Q: The site on this Pseudomonas response regulatory domain has a loop methionine beside a patch of helical leucines. The target sequence is: MKPRSLDIQRQILVLEDDPRQRELLTEILTEQGLNVVAVASSDDALAHMDTRGSDTKLVIADVNVPGMLDGLAFAQLAAASWPTVPFIIISGYIDQDLAILPRRAAFLPKPWGVDDLCQLVENLLPRR

The starting minibinder is: PISQSRAKKVFKSFINLLKRAGFTEEEIEEAFEESKEEFKGDIENKEEFRRFFKQFFENLLKLQ

Structure prediction before any mutation:
């Protein structure tokens, strides 16, 4: 591993309000060499995409988060604003909201496993 | 709730992203007014505020 500039390249936004899940996601993704920005509310996620959206290569968002928008509504807006950015949507309630997913999005149902998460990340944000 | 300054910044970021998605100020205002007409409850708490903004965003998506 040769981490010359981790903090700008391959930046991932993680939107998860549970501090234990947020820490776990951060640890898993950091071990994959990704630069994680983790926020606990859609309000902070909105601010991030407004100011740093051009640096963001992937968004992982839990549906049930505090803030002005739920995580799915946030993802829909952010995807419309940044159409090349892929999304992973983490949810325990899959069926009712699937019809309005962003075009470059995948679902990761709860409870999720490390292997499933990493496979989705590789599929949506291949190395190179 | 969050501070007034922080709430103002969050709303500004929301509007900036809408404009980046291609919505004009006229479209944003039209969807806001339509959502006010469709929203039948009072906005007295965070959950009702959130439902209003979801309706507003859904109305904007219809303009695409």
């Amino acid at each position: 591993m040769k981490p010359r500039s981790l903090d700008i390249q391959r930046q991932i936004l993680v939107l998860e309000d549970d501090p234990r899940q947020r820490e776990l996601l951060t640890e898993i993704l950091t071990e994959q060499g990704l630069n994680v920005v983790a926020v606990a509310s859609s309000d902070d996620a909105l601010a991030h995409m407004d100011t740093r959206g051009s640096d963001t290569k992937l968004v992982i968002a839990d549906v049930n988060v505090p803030g002005m928008l739920d995580g799915l509504a946030f993802a829909q807006l952010a995807a419309a604003s940044w159409p090349t950015v892929p999304f992973i949507i983490i949810s325990g309630y899959i069926d009712q909201d699937l019809a309005i997913l962003p075009r470059r999005a995948a679902f990761l149902p709860k409870p999720w496993g490390v292997d499933d998460l990493c496979q989705l990340v590789e599929n949506l944000l291949p190395r190179r | 709730p969050i501070s007034q300054s922080r709430a103002k910044k969050v709303f500004k970021s929301f509007i900036n992203l809408l404009k980046r998605a291609g919505f004009t100020e006229e479209e944003i205002e039209e969807a806001f007014e339509e959502s006010k007409e469709e929203f039948k409850g009072d906005i007295e708490n965070k959950e009702e505020f959130r439902r209003f903004f979801k309706q507003f965003f859904e109305n904007l998506l219809k303009l695409q």

How do they meet?

A: The binder's first helix lies along target L46, D50 and L77, while its third faces the loop around target M68. Nothing here has been made or assayed; structures and outcomes alike are predictions.

Q: Binder L17 touches target L46, M49, L77 and S81, while L18 and F57 also meet target L77. What about L17Q, L18K and F57Y?

A: The design ranks far lower. The pose changes, with Q17 against target D70 and the other two lacking steady contact. Polar groups probably suit this greasy patch poorly.

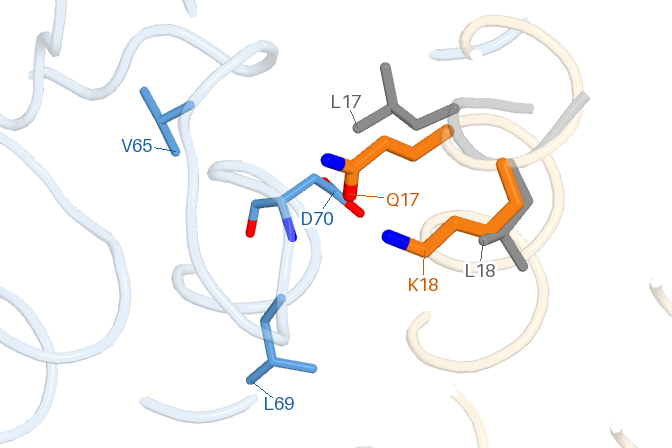
L17Q and L18K near target V65, L69 and D70, with the old binder overlaid on the new pose (old side chains gray, new orange, target blue). Throughout, dashed lines are the polar contacts of just the one model drawn; the text counts only contacts that most of the models share.

Q: Next come S13F, R50D and F57L. S13 hydrogen-bonds to target D50, R50 to the target loop's backbone, and F57 touches target Q76 and L77.

A: These are predicted to be very damaging, leaving no reliable pose. Aspartate cannot donate arginine's hydrogen bonds and may repel target D70.

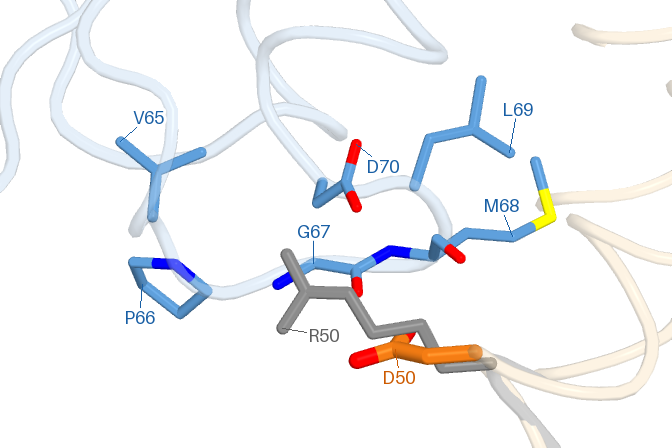
R50D against target V65 through D70, overlaid on the earlier pose.

Q: And R6H, R20F and A21Y? R6 grazes target D44, R20 meets target S81 and W82, and A21 rests on target A80.

A: Far worse in rank, with placement uncertain. Tyrosine may be too large for alanine's space.

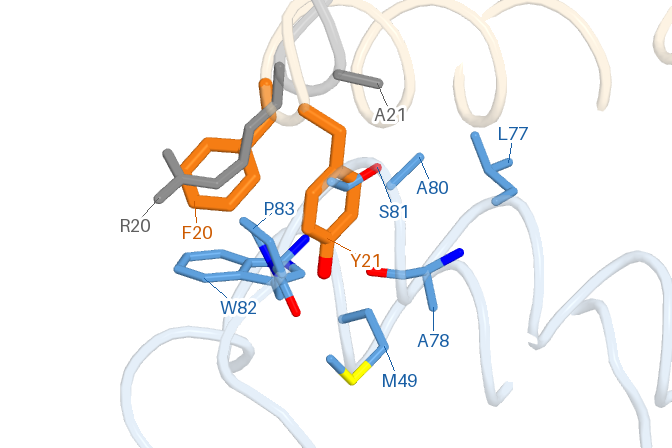
A21Y and R20F near target A80, S81 and W82, overlaid on the earlier pose.

Q: What of S3L, away from the interface, with L17F at the leucine patch and R50K at the loop?

A: The ranking drops sharply, and no convincing complex forms. Either interface swap could be responsible.

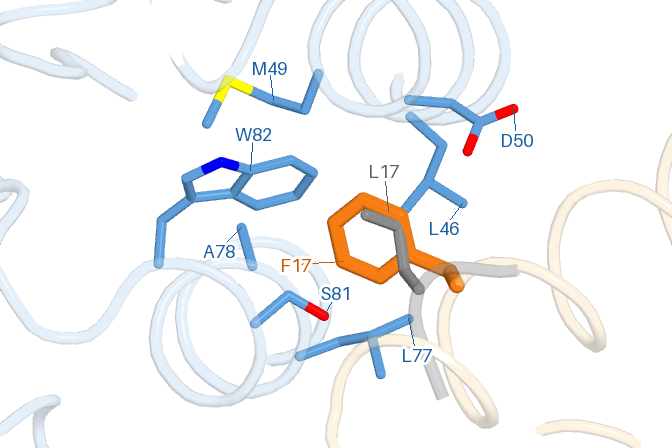
L17F among target L46, M49, L77 and W82.

Q: I2 has no steady contact, L18 touches target L77, and R20 hydrogen-bonds to target S81's backbone. How do I2V, L18Q and R20A fare?

A: They rank much lower, without a dependable pose. Losing nonpolar contact and a hydrogen bond together may explain it.

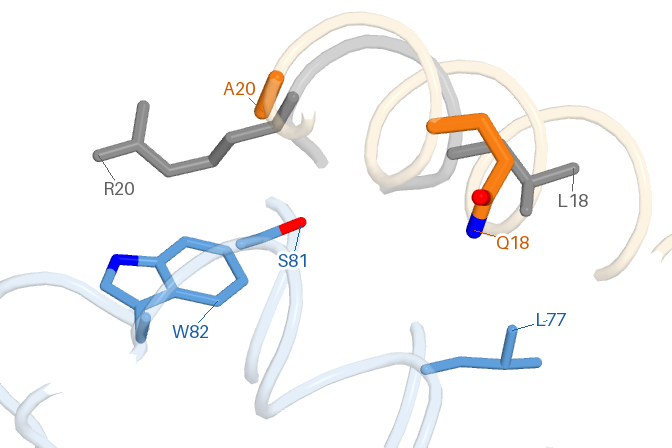
R20A and L18Q near target L77, S81 and W82.

Q: Consider V10L, F14W and L17V. V10 touches target D43 and M68, F14 target M68, L69 and L77, and L17 the leucine patch.

A: This design is predicted to bind far more weakly, its position unresolved. All three stay hydrophobic, so shape probably matters too.

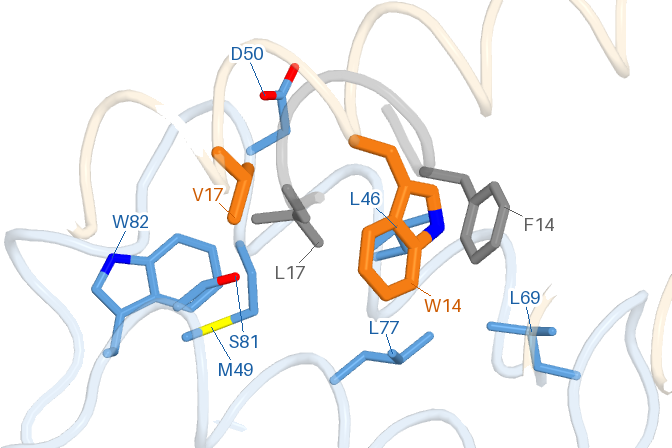
L17V and F14W near target L46, L69 and L77.

Q: What about L17M, L18F and F57Y, all replacing neighbors of target L77?

A: They rank far worse, with no trustworthy pose. Longer or bulkier side chains may crowd that leucine.

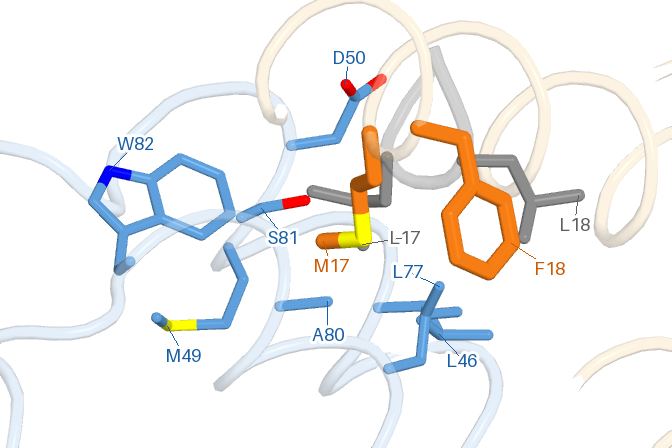
L17M and L18F around target L77, A80 and S81.

Q: And I2A alone, where isoleucine makes no steady target contact?

A: It ranks higher and becomes the working design. A2 makes none either, but binder F49 gains target M68, R50 gains target L69, and F53 shifts from M68 to L69. The contacts don't explain how this distant swap helps.

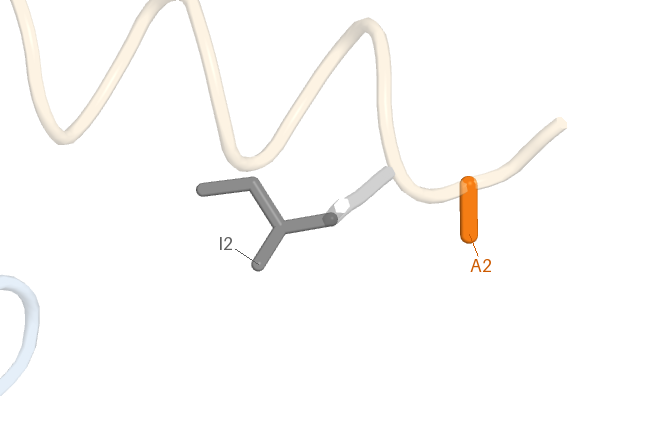
I2A, with the old binder overlaid on the new pose and no target residue close enough to draw.

Q: Now V10R, S13M and R50Y, replacing contacts with target D43 and M68, L46 and D50, and the loop backbone, respectively?

A: The set is predicted to be severely damaging, and the pose is uncertain. A charge beside target M68 and a rigid ring against the loop are both plausible causes.

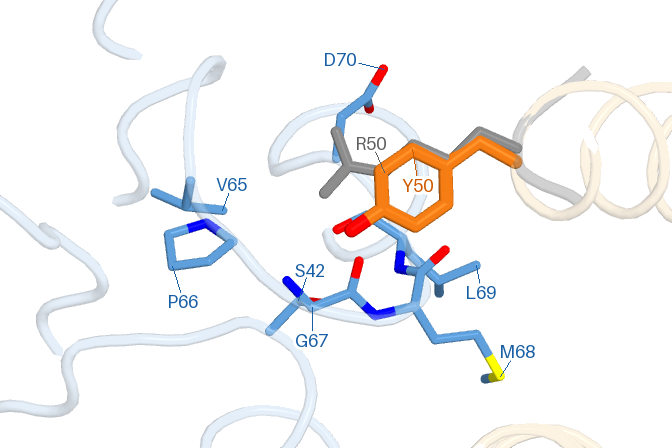
R50Y beside target V65 through D70, overlaid on the earlier pose.

Q: What does L17F do by itself, where leucine touches target L46, M49, L77 and S81?

A: It ranks far lower. The ring reaches target D50 and W82, but binder S13 loses target L46 and its bond to D50, and F14 loses target M68. The extra bulk seems to lever its neighbors away.

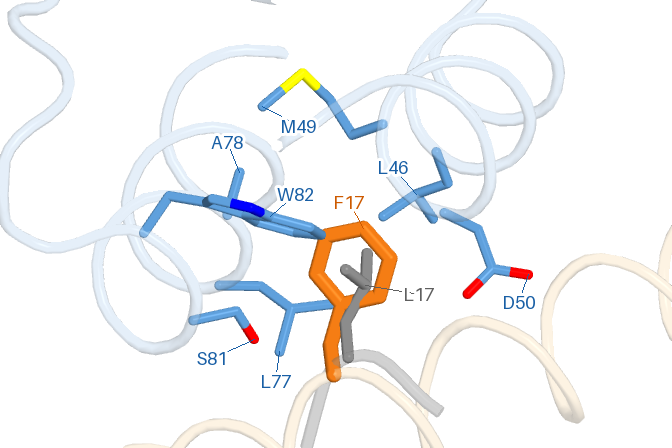
L17F beside target L46, D50, L77 and W82.

Q: And L17P, replacing the same leucine, whose backbone hydrogen-bonds to target S81?

A: Predicted binding is much weaker, with no settled pose. Proline lacks the amide hydrogen a helix needs and probably distorts this one.

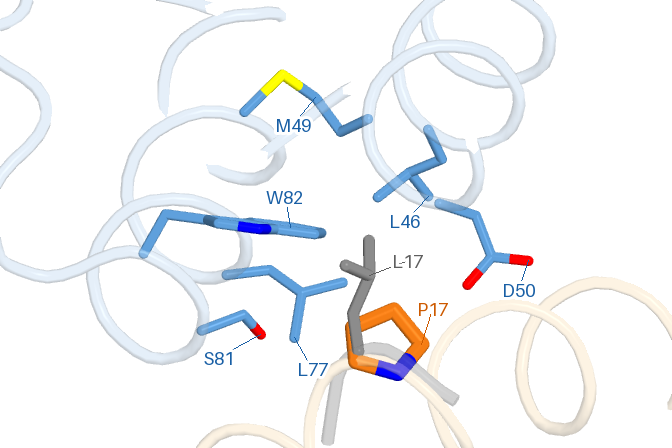
L17P near target L46, L77 and S81.

Q: Take S13I, K54Q and F57L. S13 meets target L46 and D50, K54 now forms a salt bridge with target D97, and F57 touches target Q76.

A: The trio is predicted to be advantageous and makes the new working design. I13 covers target L46, A47 and D50, Q54 hydrogen-bonds to target D70's backbone, and L57 settles on target A73 and L77. Closer nonpolar packing may outweigh the lost side-chain bonds to aspartates, though no single swap can be credited.

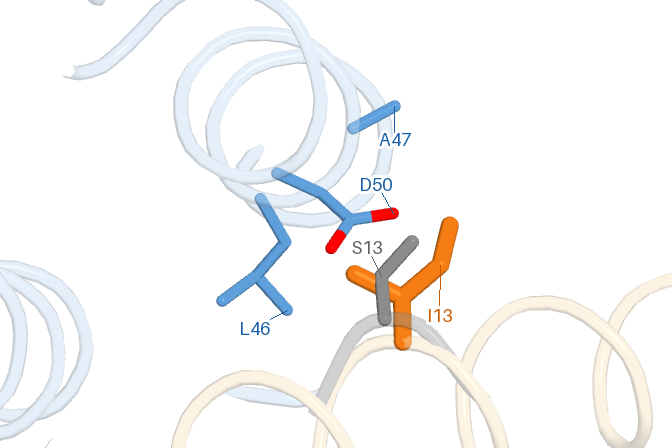
S13I against target L46, A47 and D50.

Q: What about E30K and K46E, both off the interface, with R50K, where arginine bonds to the backbone of target V65, G67 and L69?

A: That ranks lower. K50 keeps only its contact with target M68, and binder F14 loses that methionine. Lysine's single amino group probably cannot span the same backbone sites.

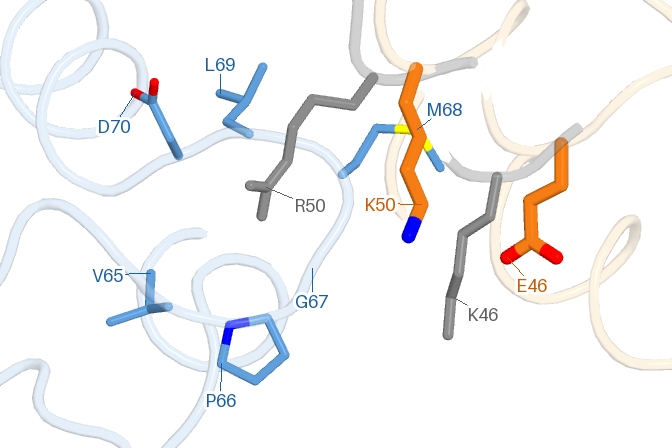
R50K and K46E, with target V65 through D70.

Q: E34K and K46E also lie off the interface. What if they accompany Q54K, where glutamine touches target L69 and A73 and bonds to D70's backbone?

A: The design ranks worse. K54 trades those contacts for a salt bridge with target D70, perhaps a poor exchange, though the other charge changes could contribute.

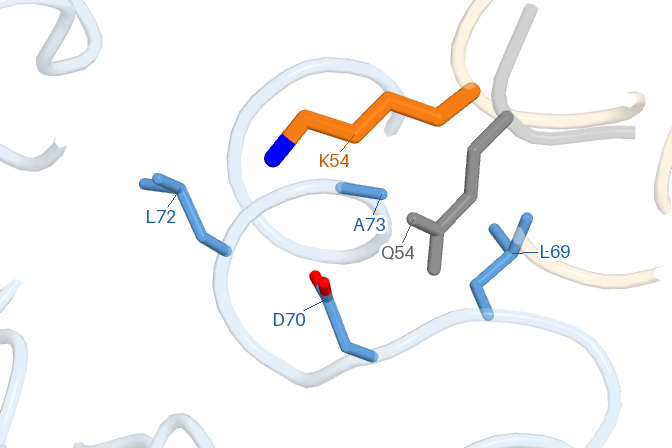
Q54K near target L69, D70 and A73.

Q: How about I13T, F53W and L57A? I13 covers target L46, A47 and D50, F53 meets target M68, and L57 target A73 and L77.

A: Its rank falls a long way. W53 keeps target M68, but T13 loses target A47 and A57 has no steady contact. The smaller side chains likely leave nonpolar surface uncovered.

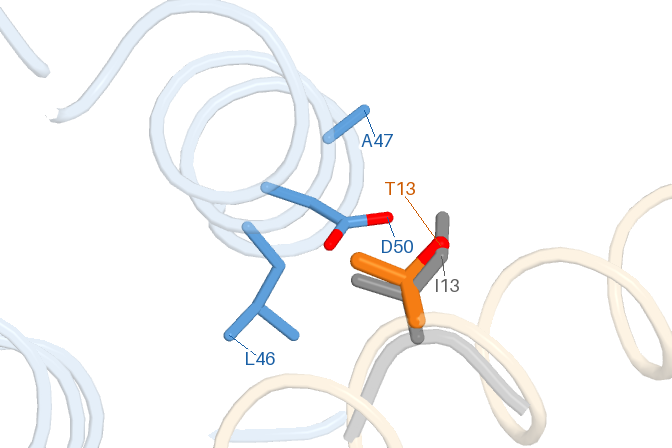
I13T beside target L46, A47 and D50.

Q: Then S3L, R6H and F49S? Neither S3 nor R6 has a steady contact now, and F49 only brushes target M68.

A: This is predicted to bind more tightly and takes over as the working design. H6 rests against target D43 and hydrogen-bonds to it, while L3 and S49 make no steady contact. That bond is a plausible reason, but histidine is not tried alone.

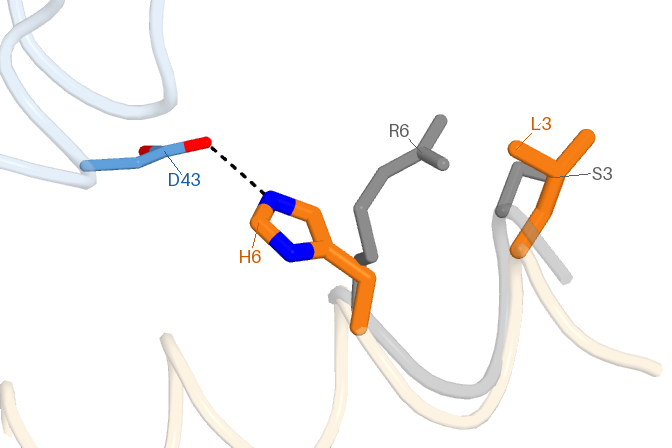
R6H and S3L, with target D43.

Q: What of V10F, I13V and L57I, where the old residues touch target D43 and M68, L46 through D50, and A73 and L77?

A: They rank lower. F10 moves from target D43 to L46, V13 loses target A47, and I57 exchanges target A73 for L69. Binder F14 also leaves the loop, perhaps displaced by the new ring.

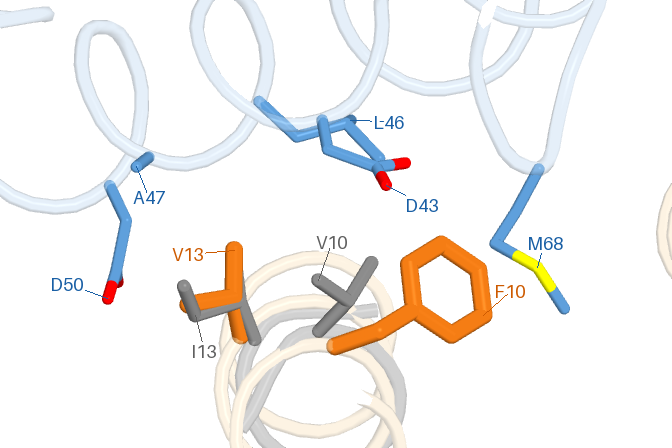
V10F and I13V near target D43, L46, A47 and M68.

Q: And R20L, R50Q and L57W? R20 touches target S81 and W82, R50 bonds to the loop, and L57 meets target A73 and L77.

A: They are predicted to be highly damaging. Yet L20 keeps its contacts, Q50 retains the backbone bonds, and W57 adds a hydrogen bond to target Q76. Binder H6 loses target D43 and L17 loses its packing on target S81, but the contacts only partly explain so large a drop.

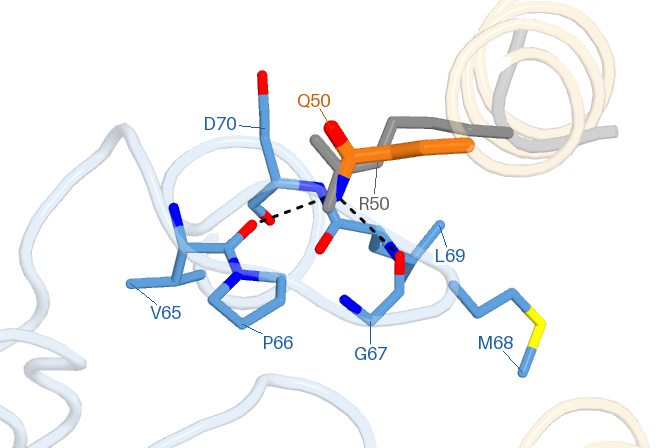
R50Q against target V65 through D70.

Q: Which design comes out best?

A: The one carrying I2A, S3L, R6H, S13I, F49S, K54Q and F57L. It ranks far above the start, with a confidently predicted interface: PALQSHAKKVFKIFINLLKRAGFTEEEIEEAFEESKEEFKGDIENKEESRRFFQQFLENLLKLQ

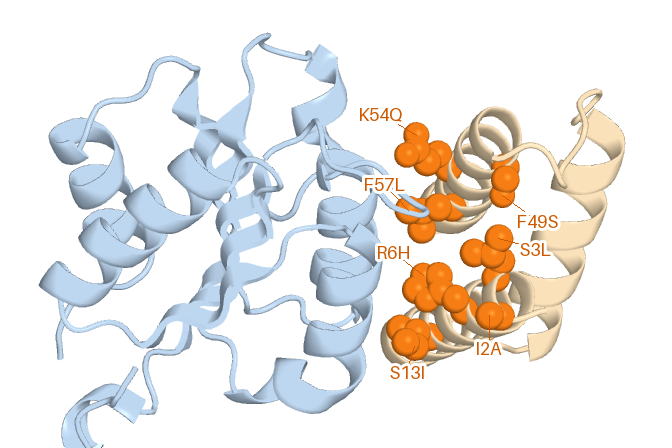
The final complex, target pale blue and binder pale orange, with changed side chains as orange spheres.

Q: So what does this target want?

A: The predictions favor a closely fitted hydrophobic face. Binder L17 sits between target L46 and L77, V10, F14 and F53 surround target M68, I13 covers target A47, and L18 and L57 meet target L77. Position 21 stays small against target A80, and R20 lies along target S81 and W82.

Around that face, they favor hydrogen-bond donors: R50 and Q54 for the target loop's backbone, and H6 for target D43.

They disfavor phenylalanine or proline at binder position 17, the clearest lesson because each is tried alone. Less certainly, since these swaps come in groups, avoid polar residues at 18, extra bulk at 10, shrinking 13 or 57, and replacing R50.